# Shaping a minibinder against an Aquimarina DUF4952 protein

The target is a DUF4952 domain-containing protein from Aquimarina, and the sequence used may represent one domain of it. The site is a surface of strands and adjoining loops that mixes charged side chains with tyrosines and aliphatic residues.

Target sequence: MIRLLFIFIILFYSCTNSTILQCGDLLSLYAEKPVELEFLECSKEKGQVILRSKYRVSGKDSKKIEQVLISKYGLGKLKFNCCGWESEKYGQINPSKIKAINPNFSILITMYGNAEKKDKNNTIYIEKNRNKIPYFYVIVEIVEV

Starting binder, a helical chain of 74 residues: NEEEEAEILEEAIEILDAAIATGDKEVAHRVLRSIIEELVERGLHRVIDRLSRHYLGNIRVPQRIRIFLDEARQ

Structure prediction before any mutation:
């Protein structure tokens, strides 16, 4: 009697927890997070994007992280455009944990660095040295495709 | 004031949608910058937040636009 009740409680608890997306550090939860990435925030979105998480990395480490995201997640190479560095295409992965929640879910990843700076006169100029850009950002999203 | 903010939001969406529809991401970027600068100058931070939420859920919006809006919401 008591052993069956204990087993029943465990089964309910496990099923409830495994079917809900967690907003937070999505790379740590559902993939692998490089140590150089600092988790900043996660938010729930409406539409195609279900969850959106944001990370940062120093400008001097940005090439290392770009290569990791290219090789592991299929991120497109960053290219300079107008006002900063942005990827030519999203990286995409389909972890089994995410597909188990909803087979139409996928993880998209992109990376960017804003090269705009203000001088003392509030005039905007472009920082041409990628390593001097203080932070690059990595955006990790759970999307429904 | 909420009605005024809703009208400002609707106008901003129309303008930015038109800029995005050109297919020229430099045009869309400049338009968005002008919108955000005006909203900041007028202290309309709730409108900035609502504008950002309108676009951040759509991966077909150019990445640069989604990124700029995310930064503006801070």
């Amino acid at each position: 009697m008591i052993r069956l009740l204990f087993i029943f409680i465990i089964l309910f608890y496990s099923c409830t927890n495994s079917t809900i997306l967690q907003c937070g550090d999505l790379l740590s939860l559902y993939a692998e997070k490089p140590v150089e990435l600092e988790f900043l925030e996660c938010s729930k979105e409406k539409g195609q994007v279900i969850l959106r998480s944001k990370y940062r990395v120093s400008g001097k480490d940005s090439k290392k992280i770009e290569q990791v995201l290219i090789s592991k997640y299929g991120l497109g190479k960053l290219k300079f455009n107008c006002c900063g560095w942005e990827s030519e295409k999203y990286g995409q992965i389909n972890p089994s944990k995410i597909k188990a929640i909803n087979p139409n879910f996928s993880i998209l990843i992109t990376m960017y660095g804003n090269a705009e700076k203000k001088d003392k006169n509030n005039t905007i100029y472009i920082e041409k040295n990628r390593n001097k850009i203080p932070y690059f950002y990595v955006i990790v999203e759970i999307v429904e495709v | 004031n909420e009605e005024e903010e809703a009208e400002i939001l609707e106008e901003a969406i129309e303008i930015l949608d038109a800029a995005i529809a050109t297919g020229d991401k430099e045009v869309a970027h400049r338009v968005l910058r002008s919108i955000i600068e005006e909203l900041v100058e007028r202290g309309l931070h709730r409108v900035i937040d609502r504008l950002s939420r309108h676009y951040l859920g759509n991966i077909r919006v150019p990445q640069r636009i989604r990124i700029f809006l995310d930064e503006a919401r801070q």

All structures and binding effects here are computed and would need confirmation by experiment. Each mutant is built from, and compared with, the best design so far, called the working design. Residues belong to the binder unless assigned to the target.

## The loop between helices 3 and 4, and its flanks

With Leu56 to Met, Gly57 to Ile, Asn58 to Ser and Ile59 to Thr in place, the binder is predicted to fall far short of the starting design. Originally, Gly57 makes backbone hydrogen bonds with target Gln48 and Val49, while Ile59 rests against target Gln48 and Leu108. The mutant cannot be placed reliably. A branched side chain at 57 may disturb the backbone pairing, although any of the substitutions could contribute.

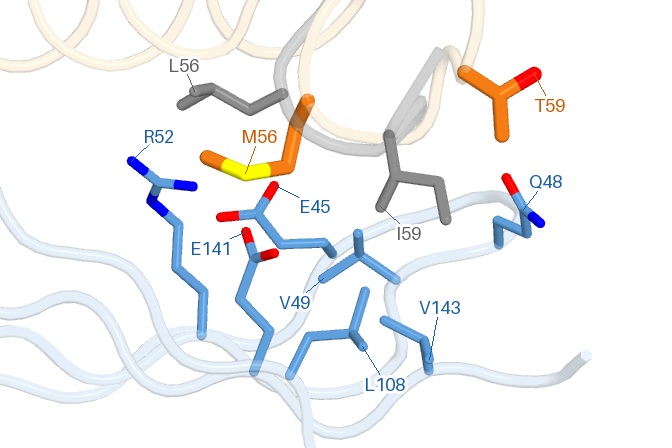
Ile59 to Thr and Leu56 to Met, overlaid on the earlier pose near target Gln48, Val49 and Arg52, with old side chains gray, new ones orange and target residues blue. Each close-up shows one of several predicted models, with close polar atoms joined by dashes; the description keeps to bonds found in a majority of the models.

The model suggests that Ile59 to Thr, Arg64 to Leu and Arg66 to Met leave affinity lower than before. In helix 4, Arg66 hydrogen-bonds to target Tyr90 and forms a salt bridge with target Glu141, whereas methionine offers only packing, around target Leu108 and Thr110. The binder shifts, Thr59 makes only glancing contact, and the Gly57 backbone bonds disappear. New contacts elsewhere apparently do not compensate.

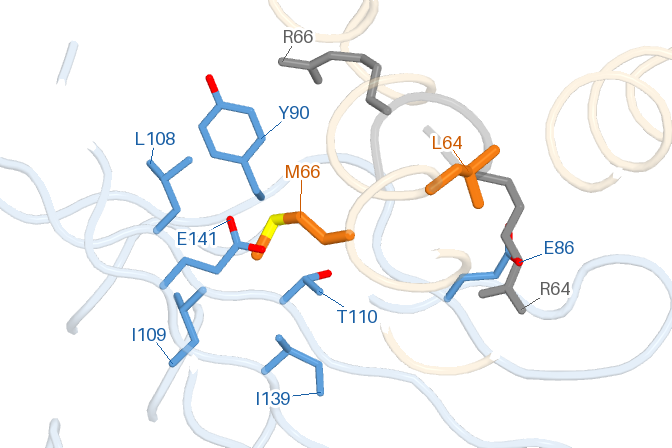
Arg66 to Met and Arg64 to Leu near target Glu86, Tyr90 and Glu141, with the old binder overlaid on the new pose.

Ile67 to Gly, when placed in the working design, shifts predicted binding favorably and is carried forward. Isoleucine in helix 4 lies against target Tyr112, which glycine only grazes. Glycine usually destabilizes a helix, but removing bulk here may let the binder settle better. His29 gains a hydrogen bond to target Glu116 and Leu56 meets target Glu45, although Glu71 loses its packing against target Tyr112.

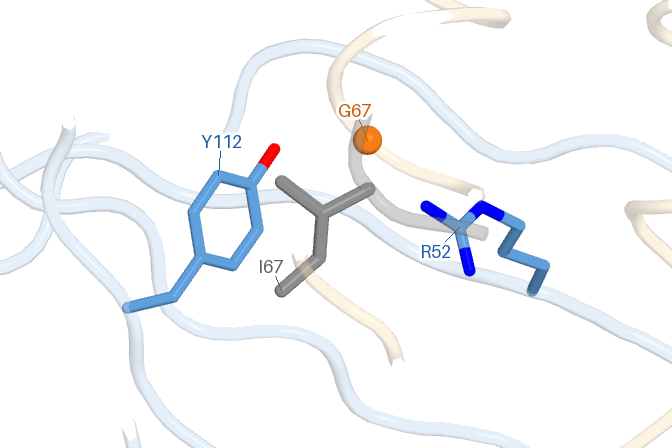
Ile67 to Gly beside target Arg52 and Tyr112.

For the mutant combining Gly57 to Pro, Arg66 to Lys and Glu71 to Ile, the computed result is a large loss of binding. No dependable complex emerges. Proline lacks the backbone NH available to Gly57, and lysine keeps the charge of Arg66 but loses its branched hydrogen-bonding group. Either could matter.

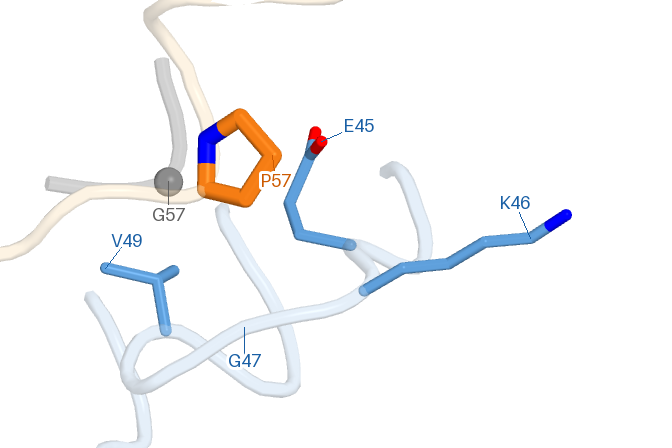
Gly57 to Pro beside target Glu45, Lys46, Gly47 and Val49.

As a variant of the working design, the mutant with Arg53 to Asp, Arg64 to Pro and Ile65 to Leu is predicted to bind far more weakly, and its position is uncertain. Only Arg64 had steady target contacts, including a salt bridge with target Glu86 and hydrogen bonds to the backbone of target Asn81, Cys82 and Gly84. That makes it an obvious suspect, but a combined change cannot establish the cause.

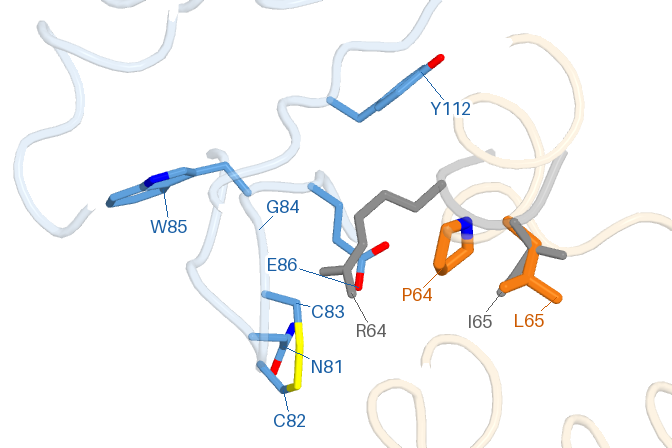
Arg64 to Pro and Ile65 to Leu, overlaid on the earlier pose near target Asn81, Glu86 and Tyr112.

## Helix 2 and the contacts around the loop

Provided Arg33 to Ser, Asn58 to Asp and Ile59 to Phe are present, the binder's hold is expected to loosen greatly. Arg33 in helix 2 pairs with target Glu116, a salt bridge serine cannot make. Ile59 now fits against target Gln48 and Val143, where an aromatic ring may be too bulky. The model finds no convincing placement with which to check either idea.

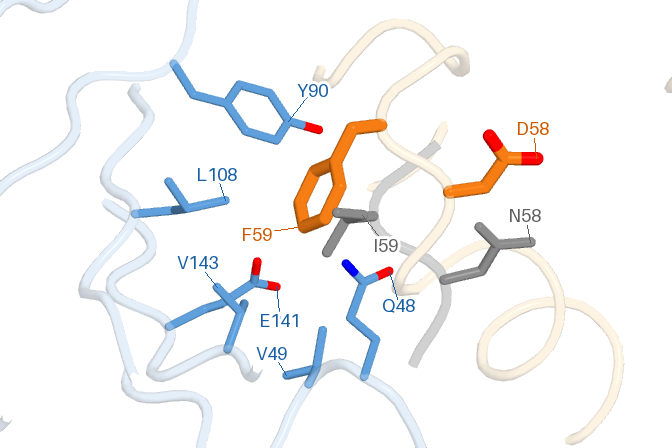
Ile59 to Phe and Asn58 to Asp near target Gln48, Val49 and Val143.

With Arg33 to Lys, Leu56 to His and Gln63 to Met in place, the binder greatly underperforms the working design in prediction. Leu56 had rested on target Glu45 and Arg52. Gln63 had hydrogen-bonded to target Arg52 while lying against target Thr110, Tyr112 and Ile139. Methionine could supply similar packing but lacks the amide, one possible reason that no reliable complex forms.

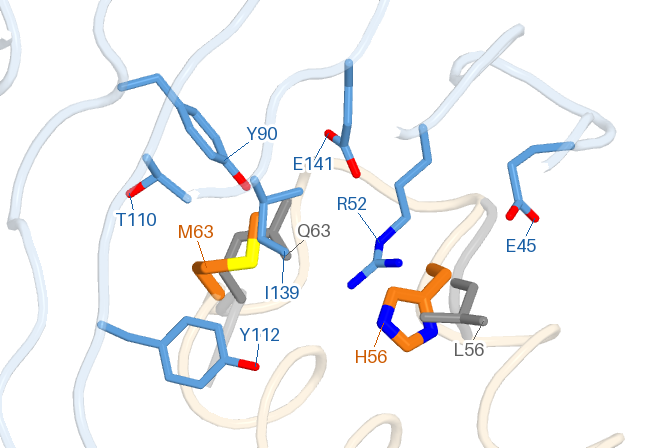
Gln63 to Met and Leu56 to His near target Glu45, Arg52, Thr110 and Tyr112.

The model suggests that Glu14 to Ala, Ile59 to Pro and Phe68 to Arg leave affinity higher than before, and all three are kept. Pro59 gives up a backbone hydrogen bond to target Gln48 but adds packing against target Val49, and may stiffen the loop. Where phenylalanine had no steady contact, Arg68 reaches target Asn114 and pairs with target Glu116, which His29 releases. Glu37 also gains a salt bridge with target Lys118. Position 14 stays off the interface, and the credit cannot be divided.

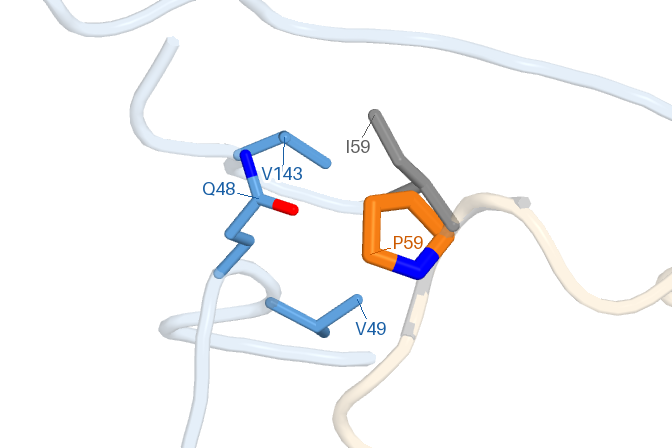
Ile59 to Pro beside target Gln48, Val49 and Val143.

Glu26 to Gln, Arg33 to Ser, Arg66 to Tyr and Arg68 to Ile, when placed in the working design, shift predicted binding sharply for the worse. The mutant has no well-defined position. It lacks both arginines that pair with target Glu116 and the one that pairs with target Glu141, so lost charge complementarity is a plausible explanation.

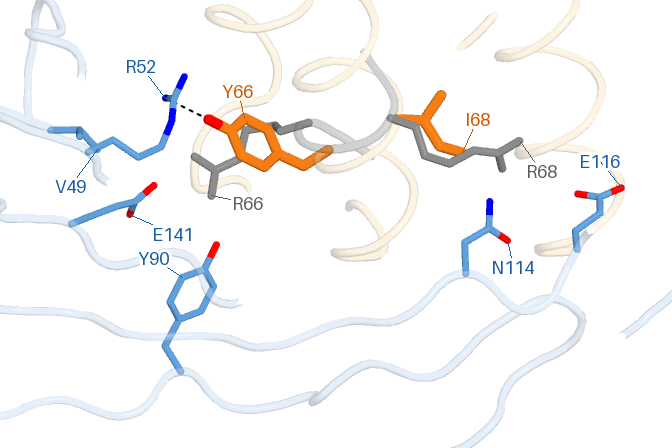
Arg66 to Tyr and Arg68 to Ile near target Tyr90, Asn114, Glu116 and Glu141.

## The start of helix 4 and the neighboring helices

For Arg64 to Pro alone, the computed result is near parity with the working design, and the substitution is not kept. The salt bridge with target Glu86 and the hydrogen bonds to the target backbone vanish, yet proline still sits against target Glu86 and Tyr112. Proline is often comfortable in a helix's first turn, which may offset the loss. The earlier suspect is therefore tolerated, at least in this background.

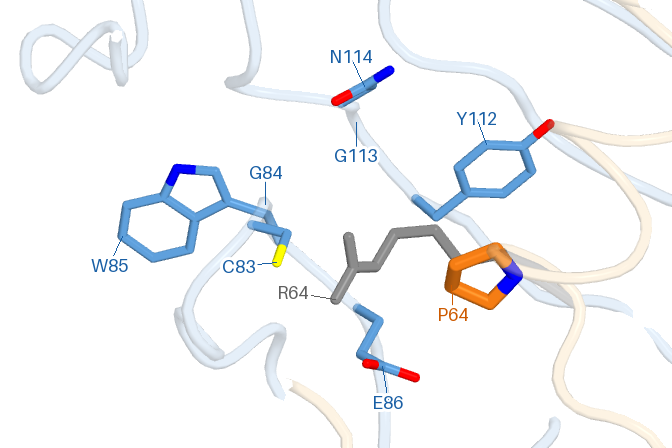
Arg64 to Pro near target Gly84, Glu86 and Tyr112.

The mutant with Leu9 to Ala, Ala12 to Leu, Arg53 to Asp and Arg64 to Pro is a stronger predicted binder and becomes the working design. In helix 3, position 53 trades a salt bridge with target Glu45 for one with target Lys46. Arg73 now engages target Glu45 and Ser43, while Pro64 packs as in the single mutant. Positions 9 and 12 in helix 1 have no steady target contact.

Since Pro64 alone was neutral, the gain probably needs some of the other substitutions. Asp53 and Pro64 earlier fared badly alongside Ile65 to Leu, which casts suspicion on Leu65, although the backgrounds differ.

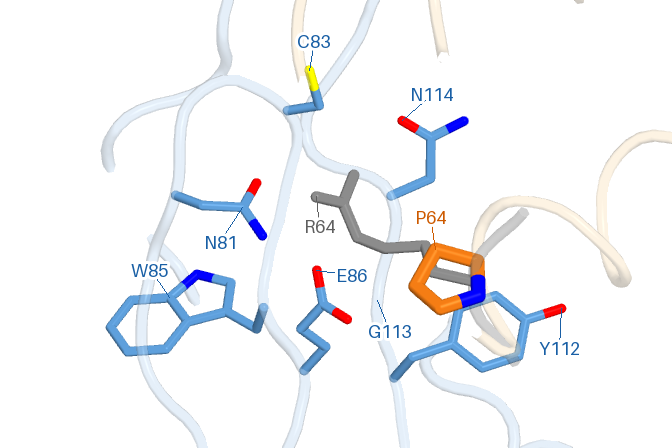
Arg64 to Pro near target Asn81, Glu86 and Tyr112.

## The polar face of helix 4

Provided His29 to Phe, Gly57 to Gln, Arg60 to Gln and Gln63 to Lys are present, the modelled hold loosens drastically, leaving no credible complex. Gln63 now hydrogen-bonds to target Arg52, Tyr90 and Glu141. Its amide can both donate and accept, whereas lysine only donates and brings positive charge near the target arginine. Altering Gly57, or His29 against target Cys83, may add to the cost.

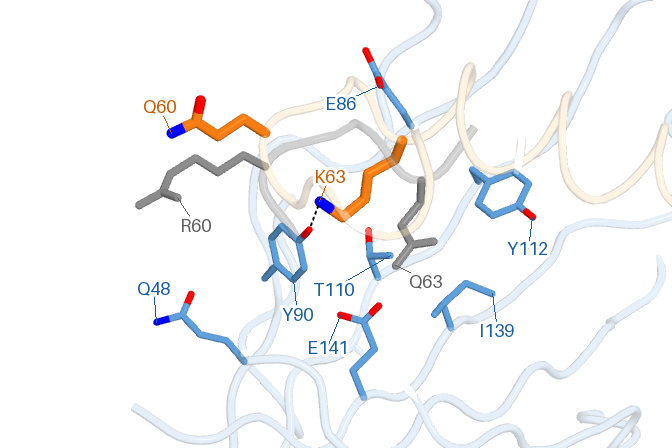
Gln63 to Lys and Arg60 to Gln near target Gln48, Tyr90, Tyr112 and Glu141.

With Arg60 to Lys, Pro64 to Gln, Arg66 to Asn and Asp70 to Asn in place, the binder is predicted to trail the working design badly. Asp70 had paired with target Arg52 and Lys54, and Arg66 with target Glu141. Neutral asparagines cannot make these salt bridges, which may explain why the model cannot settle on a binding mode.

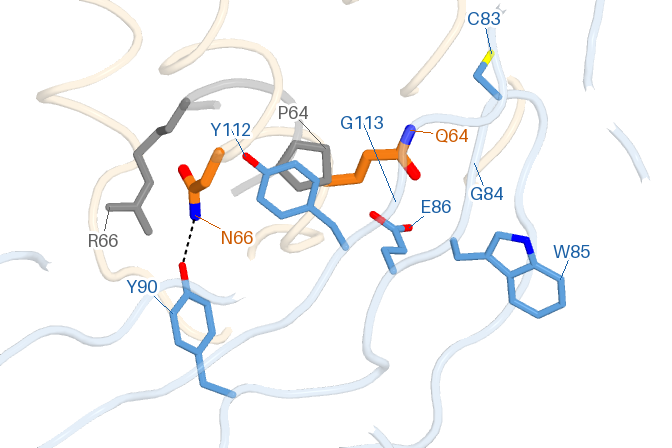
Pro64 to Gln and Arg66 to Asn near target Glu86, Tyr90 and Tyr112.

The model suggests that Glu37 to Trp, Pro62 to His, Arg66 to Trp and Asp70 to Gln leave affinity far lower than before, with placement again uncertain. The same two charges are removed, along with the one pairing Glu37 with target Lys118. Arg66 and Asp70 each lie near a like charge, target Arg52 and Glu41 respectively, but relieving that repulsion does not appear to rescue this mutant.

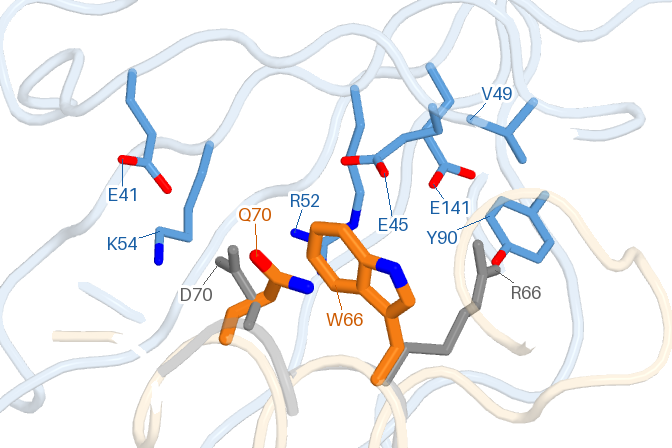
Arg66 to Trp and Asp70 to Gln, overlaid on the earlier pose near target Arg52, Lys54 and Glu141.

Asn58 to Tyr, Gly67 to Ala and Arg73 to His, when placed in the working design, shift predicted binding very unfavorably. Histidine is shorter than arginine and mostly uncharged, so it is unlikely to preserve the links to target Ser43 and Glu45. Alanine also restores some bulk near target Tyr112. Without a trustworthy complex, the cause remains open.

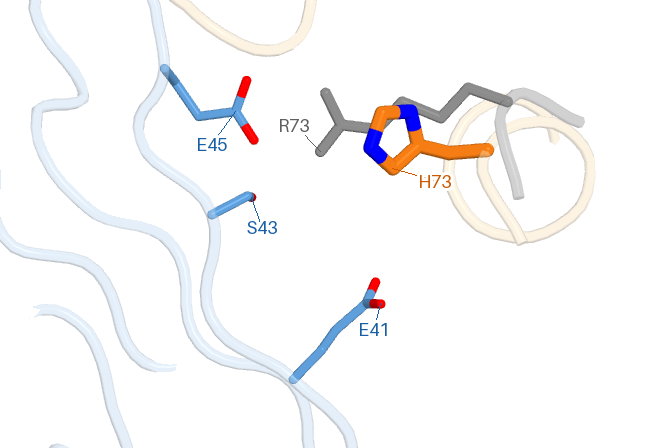
Arg73 to His, overlaid on the earlier pose near target Glu41, Ser43 and Glu45.

For Gly57 to Gln, Gln63 to Asn and Arg66 to Lys together, the computed result is a steep loss, and no clear binding mode survives. Asparagine keeps the amide and lysine keeps the charge, but both are shorter and may miss target Tyr90 and Glu141. The change at the backbone-pairing Gly57 could equally be responsible.

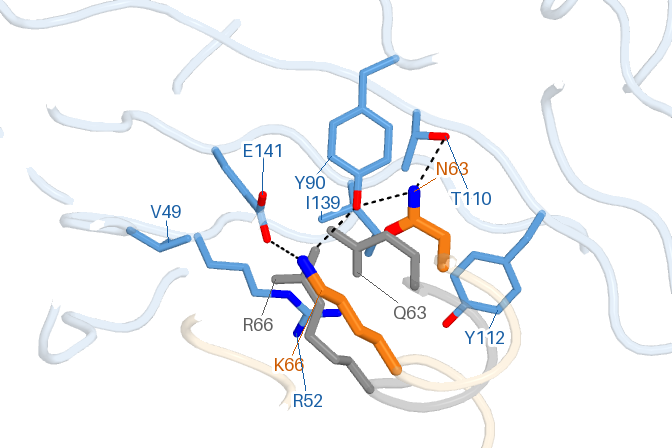
Gln63 to Asn and Arg66 to Lys near target Arg52, Tyr90 and Glu141.

## The rim of the interface

Glu26 to Lys gives a binder predicted to be about as effective as the working design, and is not kept. Both side chains lie against target Cys82 from helix 2. Tolerance of a charge reversal suggests that this contact depends little on charge.

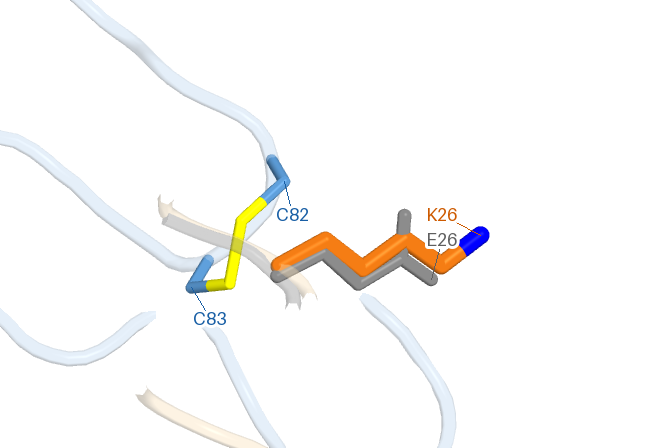
Glu26 to Lys beside target Cys82 and Cys83.

Provided Arg60 to Ala is the only change, the binder's predicted grip holds, and the working design stands. Neither side chain keeps a steady target contact from this loop position, so little appears to be lost by shortening it.

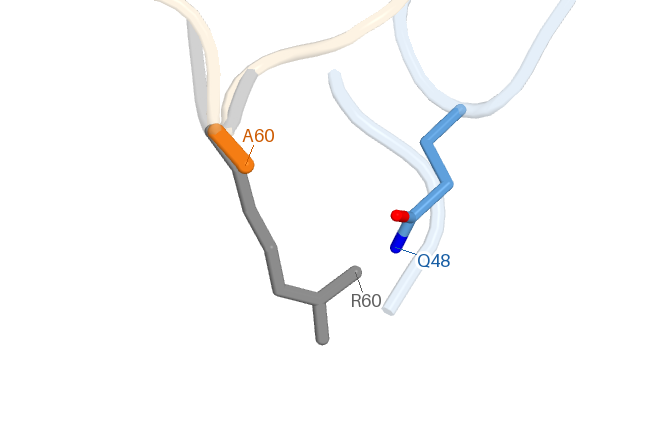
Arg60 to Ala near target Gln48.

With Pro64 to Gln in place, the binder is predicted to underperform the working design. Glutamine retains the packing against target Glu86 and Tyr112 and adds target Gly84, but the hydrogen bond to target Tyr90 passes from Gln63 to the Pro59 backbone. A small rearrangement at the start of the helix may be the cost. Flexibility alone is an incomplete explanation, since arginine earlier matched proline here.

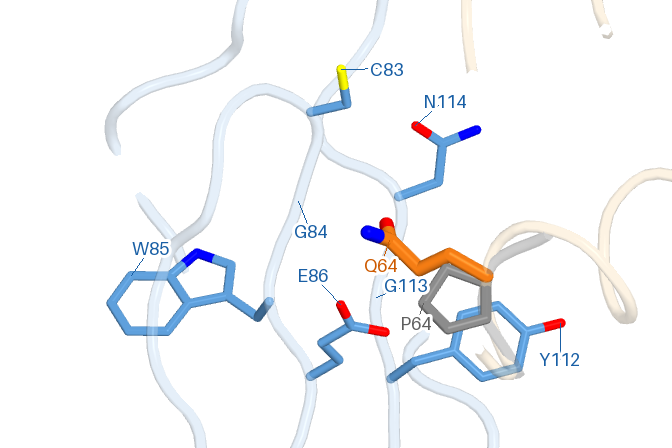
Pro64 to Gln near target Gly84, Glu86 and Tyr112.

## What the target favors

The best design carries Leu9 to Ala, Ala12 to Leu, Glu14 to Ala, Arg53 to Asp, Ile59 to Pro, Arg64 to Pro, Ile67 to Gly and Phe68 to Arg. It is predicted to bind far better than the starting design, with a confidently modelled interface.

Final sequence: NEEEEAEIAEELIAILDAAIATGDKEVAHRVLRSIIEELVERGLHRVIDRLSDHYLGNPRVPQPIRGRLDEARQ

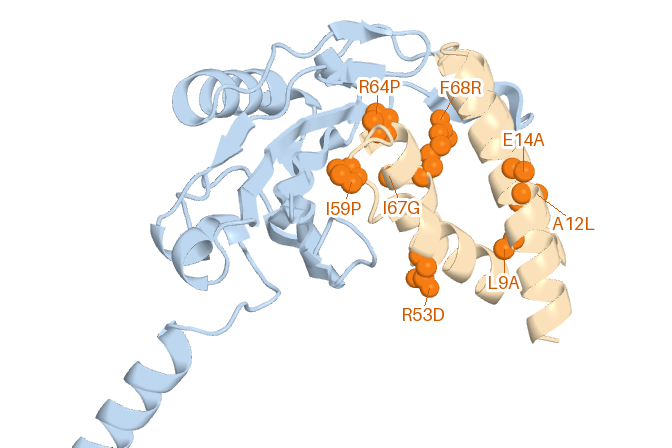
The final complex, with the target pale blue, the binder pale orange and side chains that differ from the start as orange spheres.

The predictions favor a close-fitting helix 4. Glycine at 67, rather than isoleucine, beside target Tyr112 is the only gain traced to one substitution. Proline at 64 is preferred to glutamine, and the neighboring loop presents Gly57 for backbone pairing with target Gln48 and Val49, with Pro59 packed alongside.

The favored polar core has an amide at Gln63 reaching target Arg52, Tyr90 and Glu141, a positive Arg66 facing target Glu141, and a negative Asp70 facing target Arg52 and Lys54. Around it, Arg33 and Arg68 meet target Glu116, Arg73 meets target Glu45, and acids at 37 and 53 meet target Lys118 and Lys46.

Positions 26 and 60 tolerate the single substitutions tried. The predictions argue against replacing Gly57, Gln63, Arg66 or Asp70, even conservatively, although each was changed only alongside other residues and its individual importance remains an inference.